# Shaping a minibinder against ribosomal protein bS6

The target is bS6, a protein of the bacterial small ribosomal subunit: MLLARTRGKFHRKEDTSMRTYELTIIVGPNVDEDGVNQVVENLTNFVQANNGEVASTDMWGRRTLAYPINKHREGTYVLFNLNLDPGVLVELERNLKLSERIIRYLLLVKEDS

The starting binder has 71 residues: QENFDDPAEARDAFAKLAEKFPGYSDQEFYDALKEEYGNVFSKFVIKDFAIAYIEYLKNGGDLSKLDMYKQ

Co-folded model of the target and the binder:
């Protein structure tokens, strides 16, 4: 929440600016269980390094995609619930897009309360 | 439905959904799918269609540019 603003200077009051996000990642079919675990660990480390929290991680497993993604017909789905400062989302998405093992992701805000 | 055996069925279903919810944001579309189609489509189909909708928004609403339309 923006609490104060003066010319040439922004005052930021520490508050609970964290929001809850639902992140689904789809890991490529050629990535084994250890590779999926490494992807999950890397994401968790990123979130924690940015003062966030991974509230839950659900391994939904390998399945056939509803439609092909870059010619892949399968992928491994992992669902995260994240508590994270909205200002971090740009870097989060950059990290997701740079990961060659993640073929698609869905990042959506969850409603408060 | 857990997936579409025929890619044409997936394309037809998505096109109808995009038309049904005109002007929706990615979050609004996802929520509408869960609410109205949660008993029709699996959670995986709903996620995959939400991803397709984000592509759709990014390309200015052009179905032919979606990955599902590119064999």
């Amino acid at each position: 929440m923006l609490l104060a603003r003066t010319r040439g200077k922004f005052h930021r009051k520490e508050d609970t600016s964290m929001r809850t996000y639902e992140l689904t990642i789809i890991v490529g079919p050629n990535v084994d269980e250890d590779g999926v675990n490494q992807v999950v660990e890397n994401l968790t480390n990123f979130v924690q390094a940015n003062n966030g929290e991974v509230a839950s991680t659900d391994m939904w497993g390998r399945r056939t995609l509803a439609y092909p993604i870059n010619k892949h017909r399968e992928g491994t789905y992992v669902l995260f619930n994240l508590n994270l400062d909205p200002g971090v989302l740009v870097e989060l998405e950059r990290n997701l897009k740079l990961s060659e093992r993640i073929i698609r992701y869905l990042l959506l805000v969850k409603e408060d309360s | 439905q857990e997936n579409f055996d025929d890619p044409a069925e997936a394309r037809d279903a998505f096109a109808k959904l995009a038309e049904k919810f005109p002007g929706y944001s990615d979050q609004e579309f996802y929520d509408a799918l869960k609410e109205e189609y949660g008993n029709v489509f699996s959670k995986f189909v709903i996620k995959d269609f939400a991803i397709a909708y984000i592509e759709y928004l990014k390309n200015g609403g052009d179905l032919s540019k979606l990955d599902m339309y590119k064999q």

The site is a face of the target's β-sheet and the loop beside it. The sheet presents Trp60, Tyr77, Leu106 and Leu108 among the polar Glu22, Thr24, Arg63 and Arg104, while the loop contributes Ala66 and Tyr67. The binder lays helix 3 across this surface, flanked by helix 2 and its C-terminal loop.

All structures and effects here are computed predictions, and binding was never measured. Each design is made from, and compared with, the best one so far, called the parent.

## The middle of helix 3

The first design carries D48A. The binder's Asp48 rests against target Ala66 and hydrogen-bonds to that residue's backbone and to target Tyr77, while its own backbone bonds to target Tyr67. The predicted effect is strongly negative, with no reliable placement of the binder. Alanine has no side-chain acceptors, so the carboxylate probably anchors the helix to the target loop.

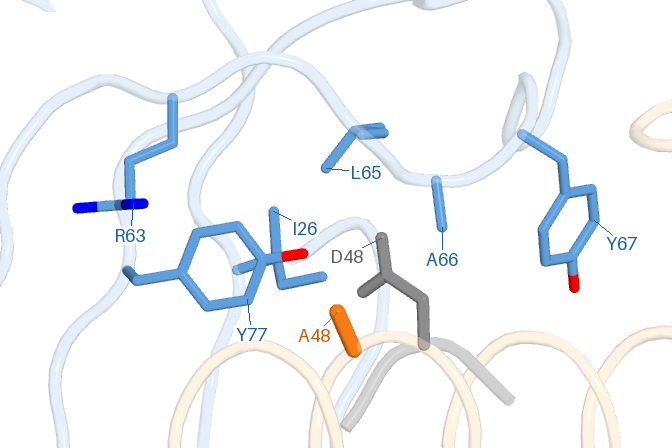
D48A near target Ala66, Tyr67 and Tyr77, with the old side chain gray, the new one orange and target residues blue. Each close-up shows one of several predicted models, with close polar atoms joined by dashes; a bond that most other predictions lack is treated as absent in the text.

F44I replaces the binder ring that lies against target Trp60, Arg63 and Tyr77. Its predicted effect is also strongly negative, and the docking becomes uncertain. Isoleucine is hydrophobic, but its branched shape likely cannot match a flat ring among aromatic and guanidinium groups.

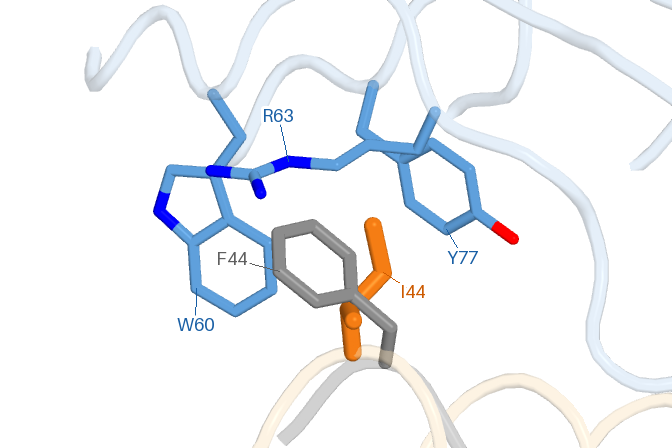
F44I beside target Trp60, Arg63 and Tyr77.

F44E, D48V and A52V change that ring, the loop-binding aspartate and an alanine that touches target Tyr67. Together they have a large negative predicted effect and give no dependable complex. Losing either the ring or the aspartate could suffice, so little can be said about valine at 52.

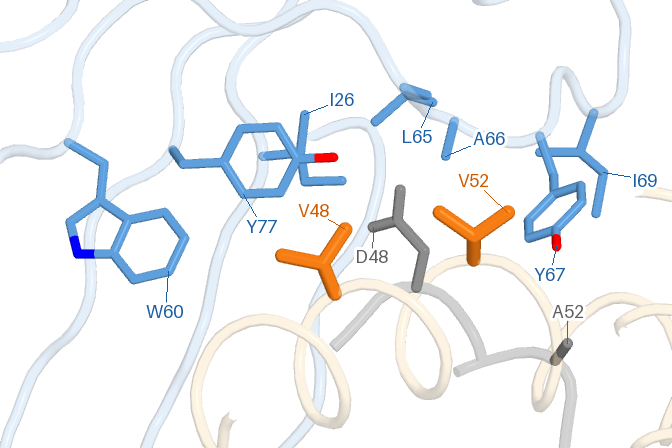
D48V and A52V with target Ala66, Tyr67 and Tyr77.

Next, F44N comes with A50M, altering the binder's contacts with the target's Trp60 patch and Leu106, respectively. The prediction is sharply negative, and the binding mode is unresolved. A small amide probably covers the patch poorly, though methionine might also crowd the sheet.

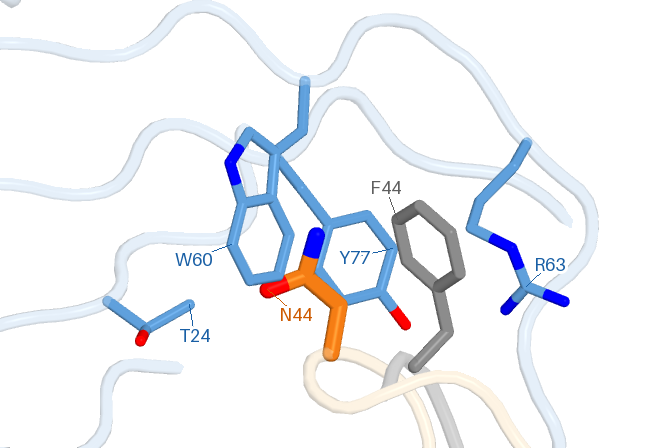
F44N laid onto the parent's pose, near target Trp60, Arg63 and Tyr77.

D48Y puts an aromatic ring where the aspartate bonds to target Ala66 and Tyr77. The predicted effect is heavily negative, without a trustworthy pose. Since both smaller and larger replacements fail, the site seems to need a short hydrogen-bond acceptor.

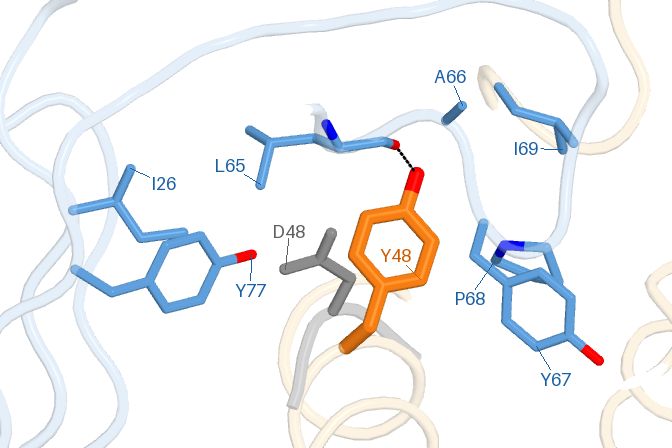
D48Y against target Ala66, Tyr67, Pro68 and Tyr77.

## The N-terminal loop and the flanks

F4I and E55K alter binder residues that only graze the target, at Ala66 and Arg104 respectively. The predicted effect is strongly negative, and no clear docking remains. Such faint contacts do not explain it. Lysine might repel target Arg104, or the phenylalanine might support the binder's own fold.

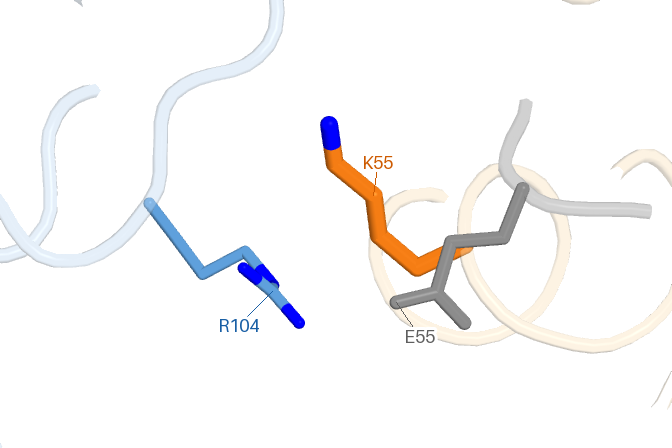
E55K next to target Arg104.

F4V changes the same peripheral phenylalanine, while Y30F removes a hydroxyl from helix 2. The binder's Tyr30 hydrogen-bonds to target Glu22 and lies on target Leu106 and Leu108. Here the predicted effect is negative. Phe30 keeps the leucine contacts but loses the bond, and binder Val4 brushes target Leu65 and Ala66. The missing bond may matter in this parent, but either mutation could be responsible.

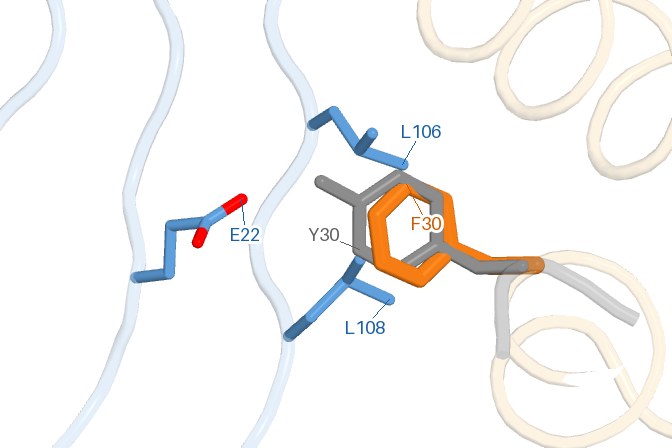
Y30F with target Glu22, Leu106 and Leu108.

## Helix 3 and the C-terminal loop

E2D, D48G and A50Y change a glutamate with no lasting target contact, the aspartate at the target loop and the alanine against target Leu106. A large negative effect is predicted, with no settled pose. Glycine removes the carboxylate and tends to loosen helices, and tyrosine may be too bulky at 50.

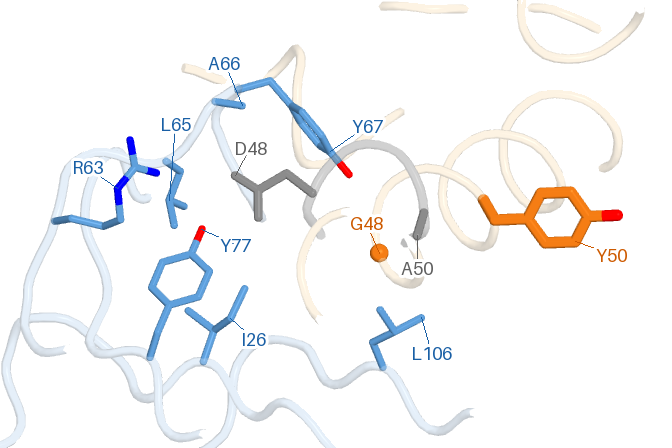
D48G and A50Y laid onto the parent's pose, near target Ala66, Tyr77 and Leu106.

F44H, A52I and E55L run along helix 3, where the old residues meet the target's Trp60 patch, Tyr67 and, faintly, Arg104. The predicted effect is strongly negative, and the binder's position is uncertain. Histidine is aromatic but perhaps too small and polar to replace phenylalanine, although its share cannot be separated from the others.

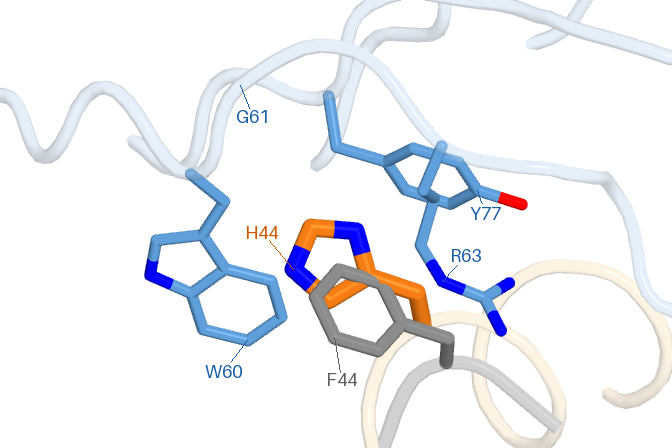
F44H laid onto the parent's pose, beside target Trp60, Arg63 and Tyr77.

Another design combines K47R, D48L and M68A. The binder's Lys47 forms a salt bridge with target Glu22, hydrogen-bonds to target Thr24 and leans on target Trp60. Its Asp48 holds the target loop, and its Met68 touches target Tyr67. The prediction is steeply negative, with no credible complex. Losing the aspartate would probably suffice, which leaves the other mutations unjudged.

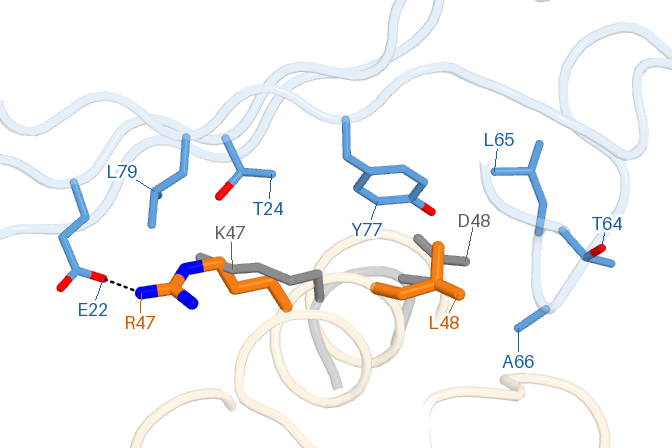
K47R and D48L among target Glu22, Thr24, Ala66 and Tyr77.

D67L replaces the binder loop aspartate that pairs with target Arg104. On its own it has a large negative predicted effect, and the docking is no longer well defined. Leucine cannot form a salt bridge, which suggests that this charge pair secures the edge of the interface.

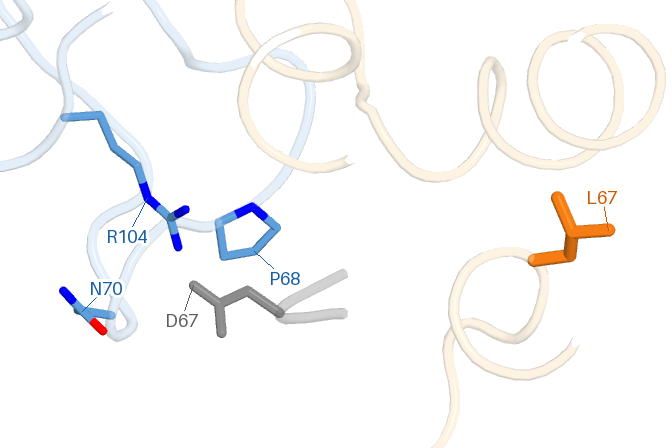
D67L laid onto the parent's pose, near target Pro68, Asn70 and Arg104.

## Helix 1 and the following loop

A10V and S25T each add a little bulk. The binder's Ala10 just reaches target Ala66, and its Ser25 has no persistent target contact. The predicted effect is positive, and both mutations enter the parent. Val10 now skims target Ala66 and Tyr67, Thr25 still has no steady partner, and binder Asp67 gains packing against target Tyr67. A snugger fit around that tyrosine is a plausible cause, though neither mutation is tested alone.

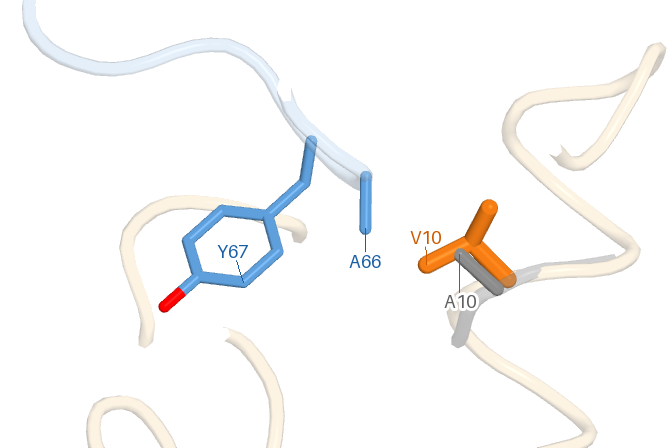
A10V beside target Ala66 and Tyr67.

## The helices over the sheet

Y30M, I51Y and K58L come together. The binder's Tyr30 contacts target Glu22, Leu106 and Leu108, its Ile51 sits on target Arg104, Tyr105 and Leu106, and its Lys58 lies near the like-charged target Lys97. The predicted effect is strongly negative, leaving no reliable pose. Crowding at 51 or loss of the ring at 30 may outweigh any relief of repulsion.

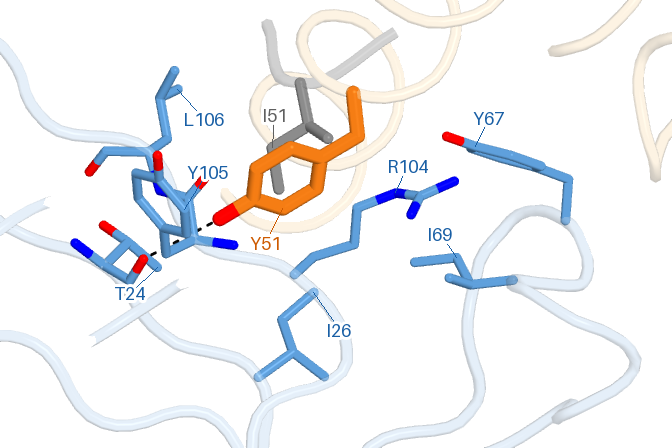
I51Y with target Arg104, Tyr105 and Leu106.

E55Q neutralizes a binder glutamate that has no steady target contact in this parent. The predicted effect is large and negative. Gln55 lightly touches target Arg104, and binder Asp26 loses its packing against target Leu108. These small shifts do not account for so large a drop.

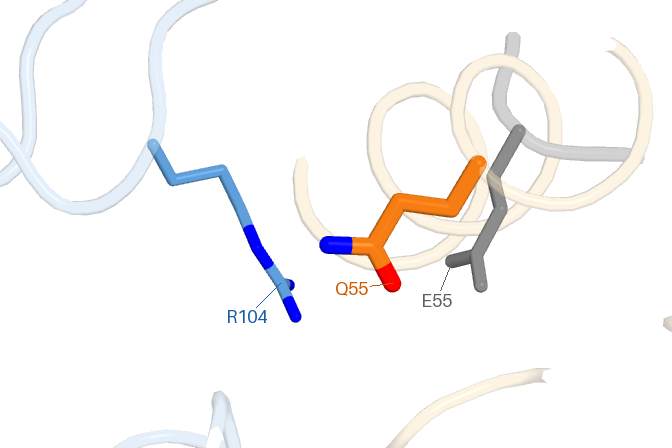
E55Q near target Arg104.

F44L, K47S and M68A shrink the binder side chains that meet the target's Trp60 patch, its Glu22 and Thr24, and its Tyr67, respectively. Again the prediction is strongly negative, with the binder's placement in doubt. Serine is probably too short to reach the lysine's partners, and the other mutations give up packing surface.

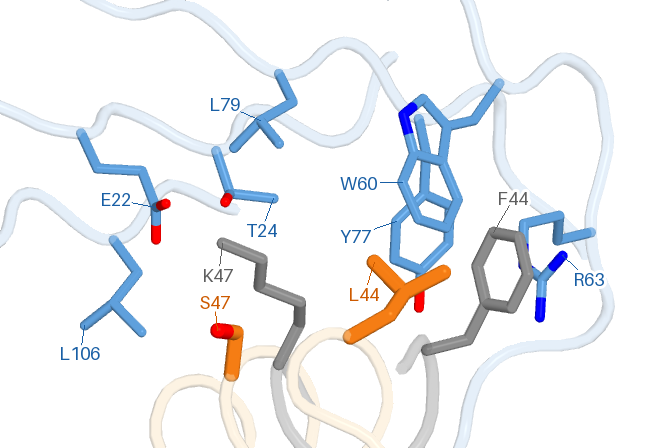
K47S and F44L with target Glu22, Thr24, Trp60 and Tyr77.

K47R now appears alone, replacing the lysine that engages target Glu22, Thr24 and Trp60. A positive effect is predicted, and this design becomes the parent. Arg47 keeps those interactions and also reaches target Leu106, while binder Tyr30 loses its hydrogen bond to target Glu22. The broader guanidinium likely covers more of the sheet while preserving the charge. Its earlier company, D48L and M68A, may have masked this benefit.

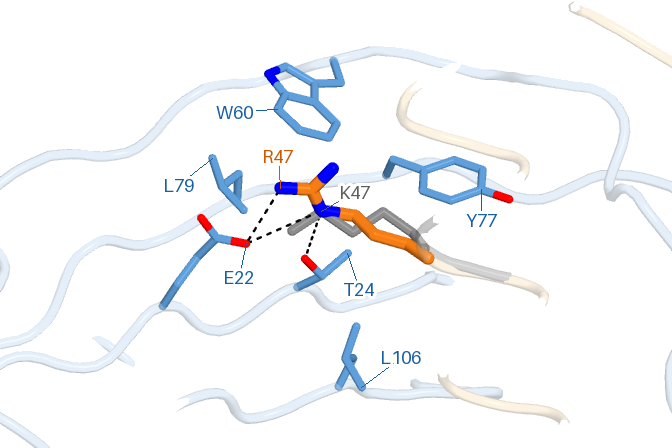
K47R among target Glu22, Thr24, Trp60 and Leu106.

D48A returns in the new parent, where the aspartate still bonds to target Ala66 and Tyr77. The predicted effect is strongly negative, and no convincing pose emerges. The gains elsewhere apparently cannot replace these hydrogen bonds.

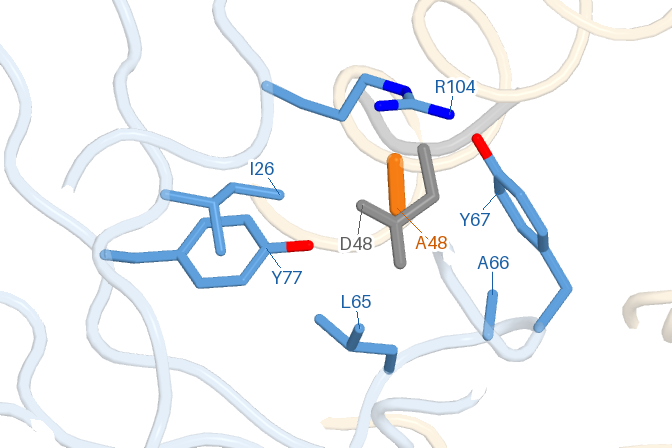
D48A beside target Ala66, Tyr67 and Tyr77.

## The rim and the aromatic contacts

N3D, D26K and E55Q redistribute the binder's surface charge. Its Asn3 grazes target Thr64, while its Asp26 and Glu55 have no stable target contacts. The predicted effect is positive, and all three are carried forward. Lys26 hydrogen-bonds to the backbone of target Leu107, Asp3 brushes target Arg63, and Gln55 brushes target Arg104. The new bond, or an acid near the target's arginine, may explain the gain. E55Q alone was harmful in an earlier parent, so its cost is either offset or dependent on context.

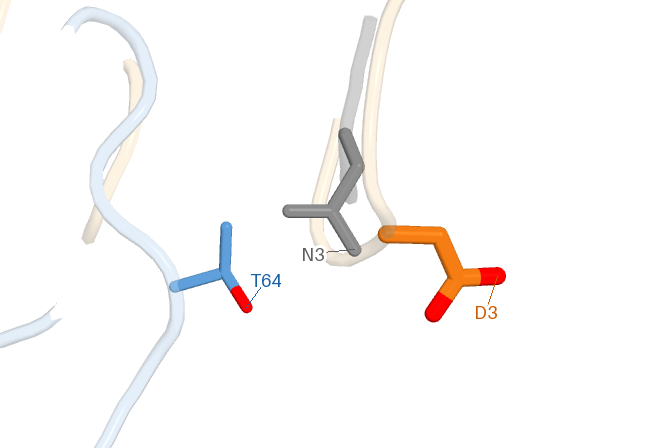
N3D next to target Thr64.

Y30L and F44I exchange binder rings for aliphatic side chains, the first against target Leu108 and the second against target Trp60, Arg63 and Tyr77. The predicted effect is heavily negative, with no dependable docking. F44I did similar damage alone, so the contribution of Y30L is unknown.

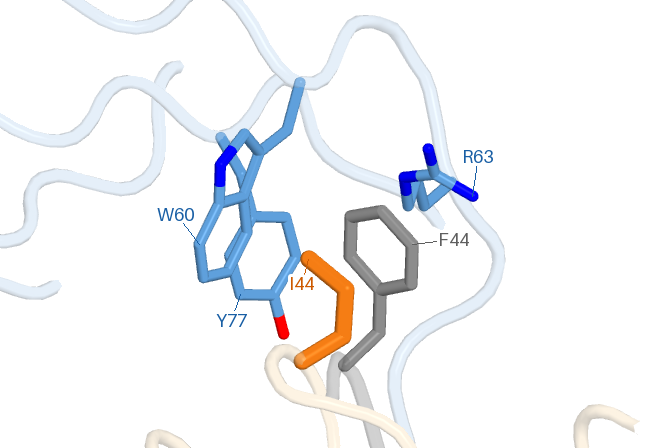
F44I with target Trp60, Arg63 and Tyr77.

## The whole interface

The best design carries N3D, A10V, S25T, D26K, K47R and E55Q. Their combined predicted effect relative to the start is strongly positive, and the interface is modelled with confidence.

Its sequence is: QEDFDDPAEVRDAFAKLAEKFPGYTKQEFYDALKEEYGNVFSKFVIRDFAIAYIQYLKNGGDLSKLDMYKQ

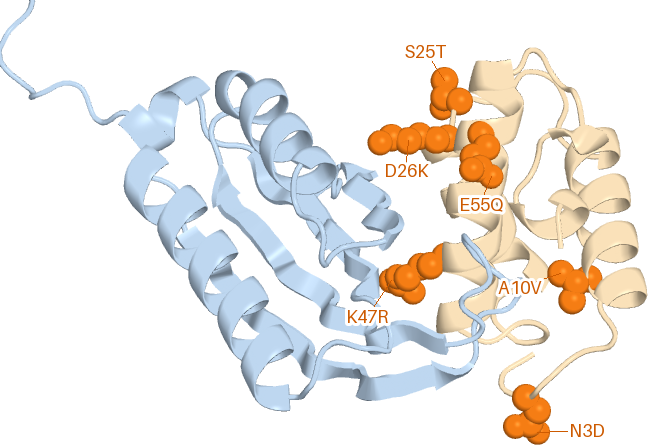
The final complex, with the target pale blue, the binder pale orange and side chains that differ from the start as orange spheres.

The predictions favor a binder whose helix 3 offers phenylalanine at 44 to target Trp60, Arg63 and Tyr77, and aspartate at 48 to the target's Ala66 backbone and Tyr77. They prefer arginine to lysine at 47, facing target Glu22 and Thr24, and support an aspartate at 67 opposite target Arg104. Single mutations back each of these choices.

With less certainty, because the evidence comes from combinations, they favor valine at 10 near target Tyr67, lysine at 26 reaching the target backbone, and tyrosine at 30 over target Leu108. Alanines at 50 and 52 and isoleucine at 51 are the safer choices, since added bulk there appears only in designs that fare badly. Charge changes at the rim, as at 55, need checking in each context. Above all, the predictions argue against replacing the phenyl ring at 44 or removing the carboxylates at 48 and 67.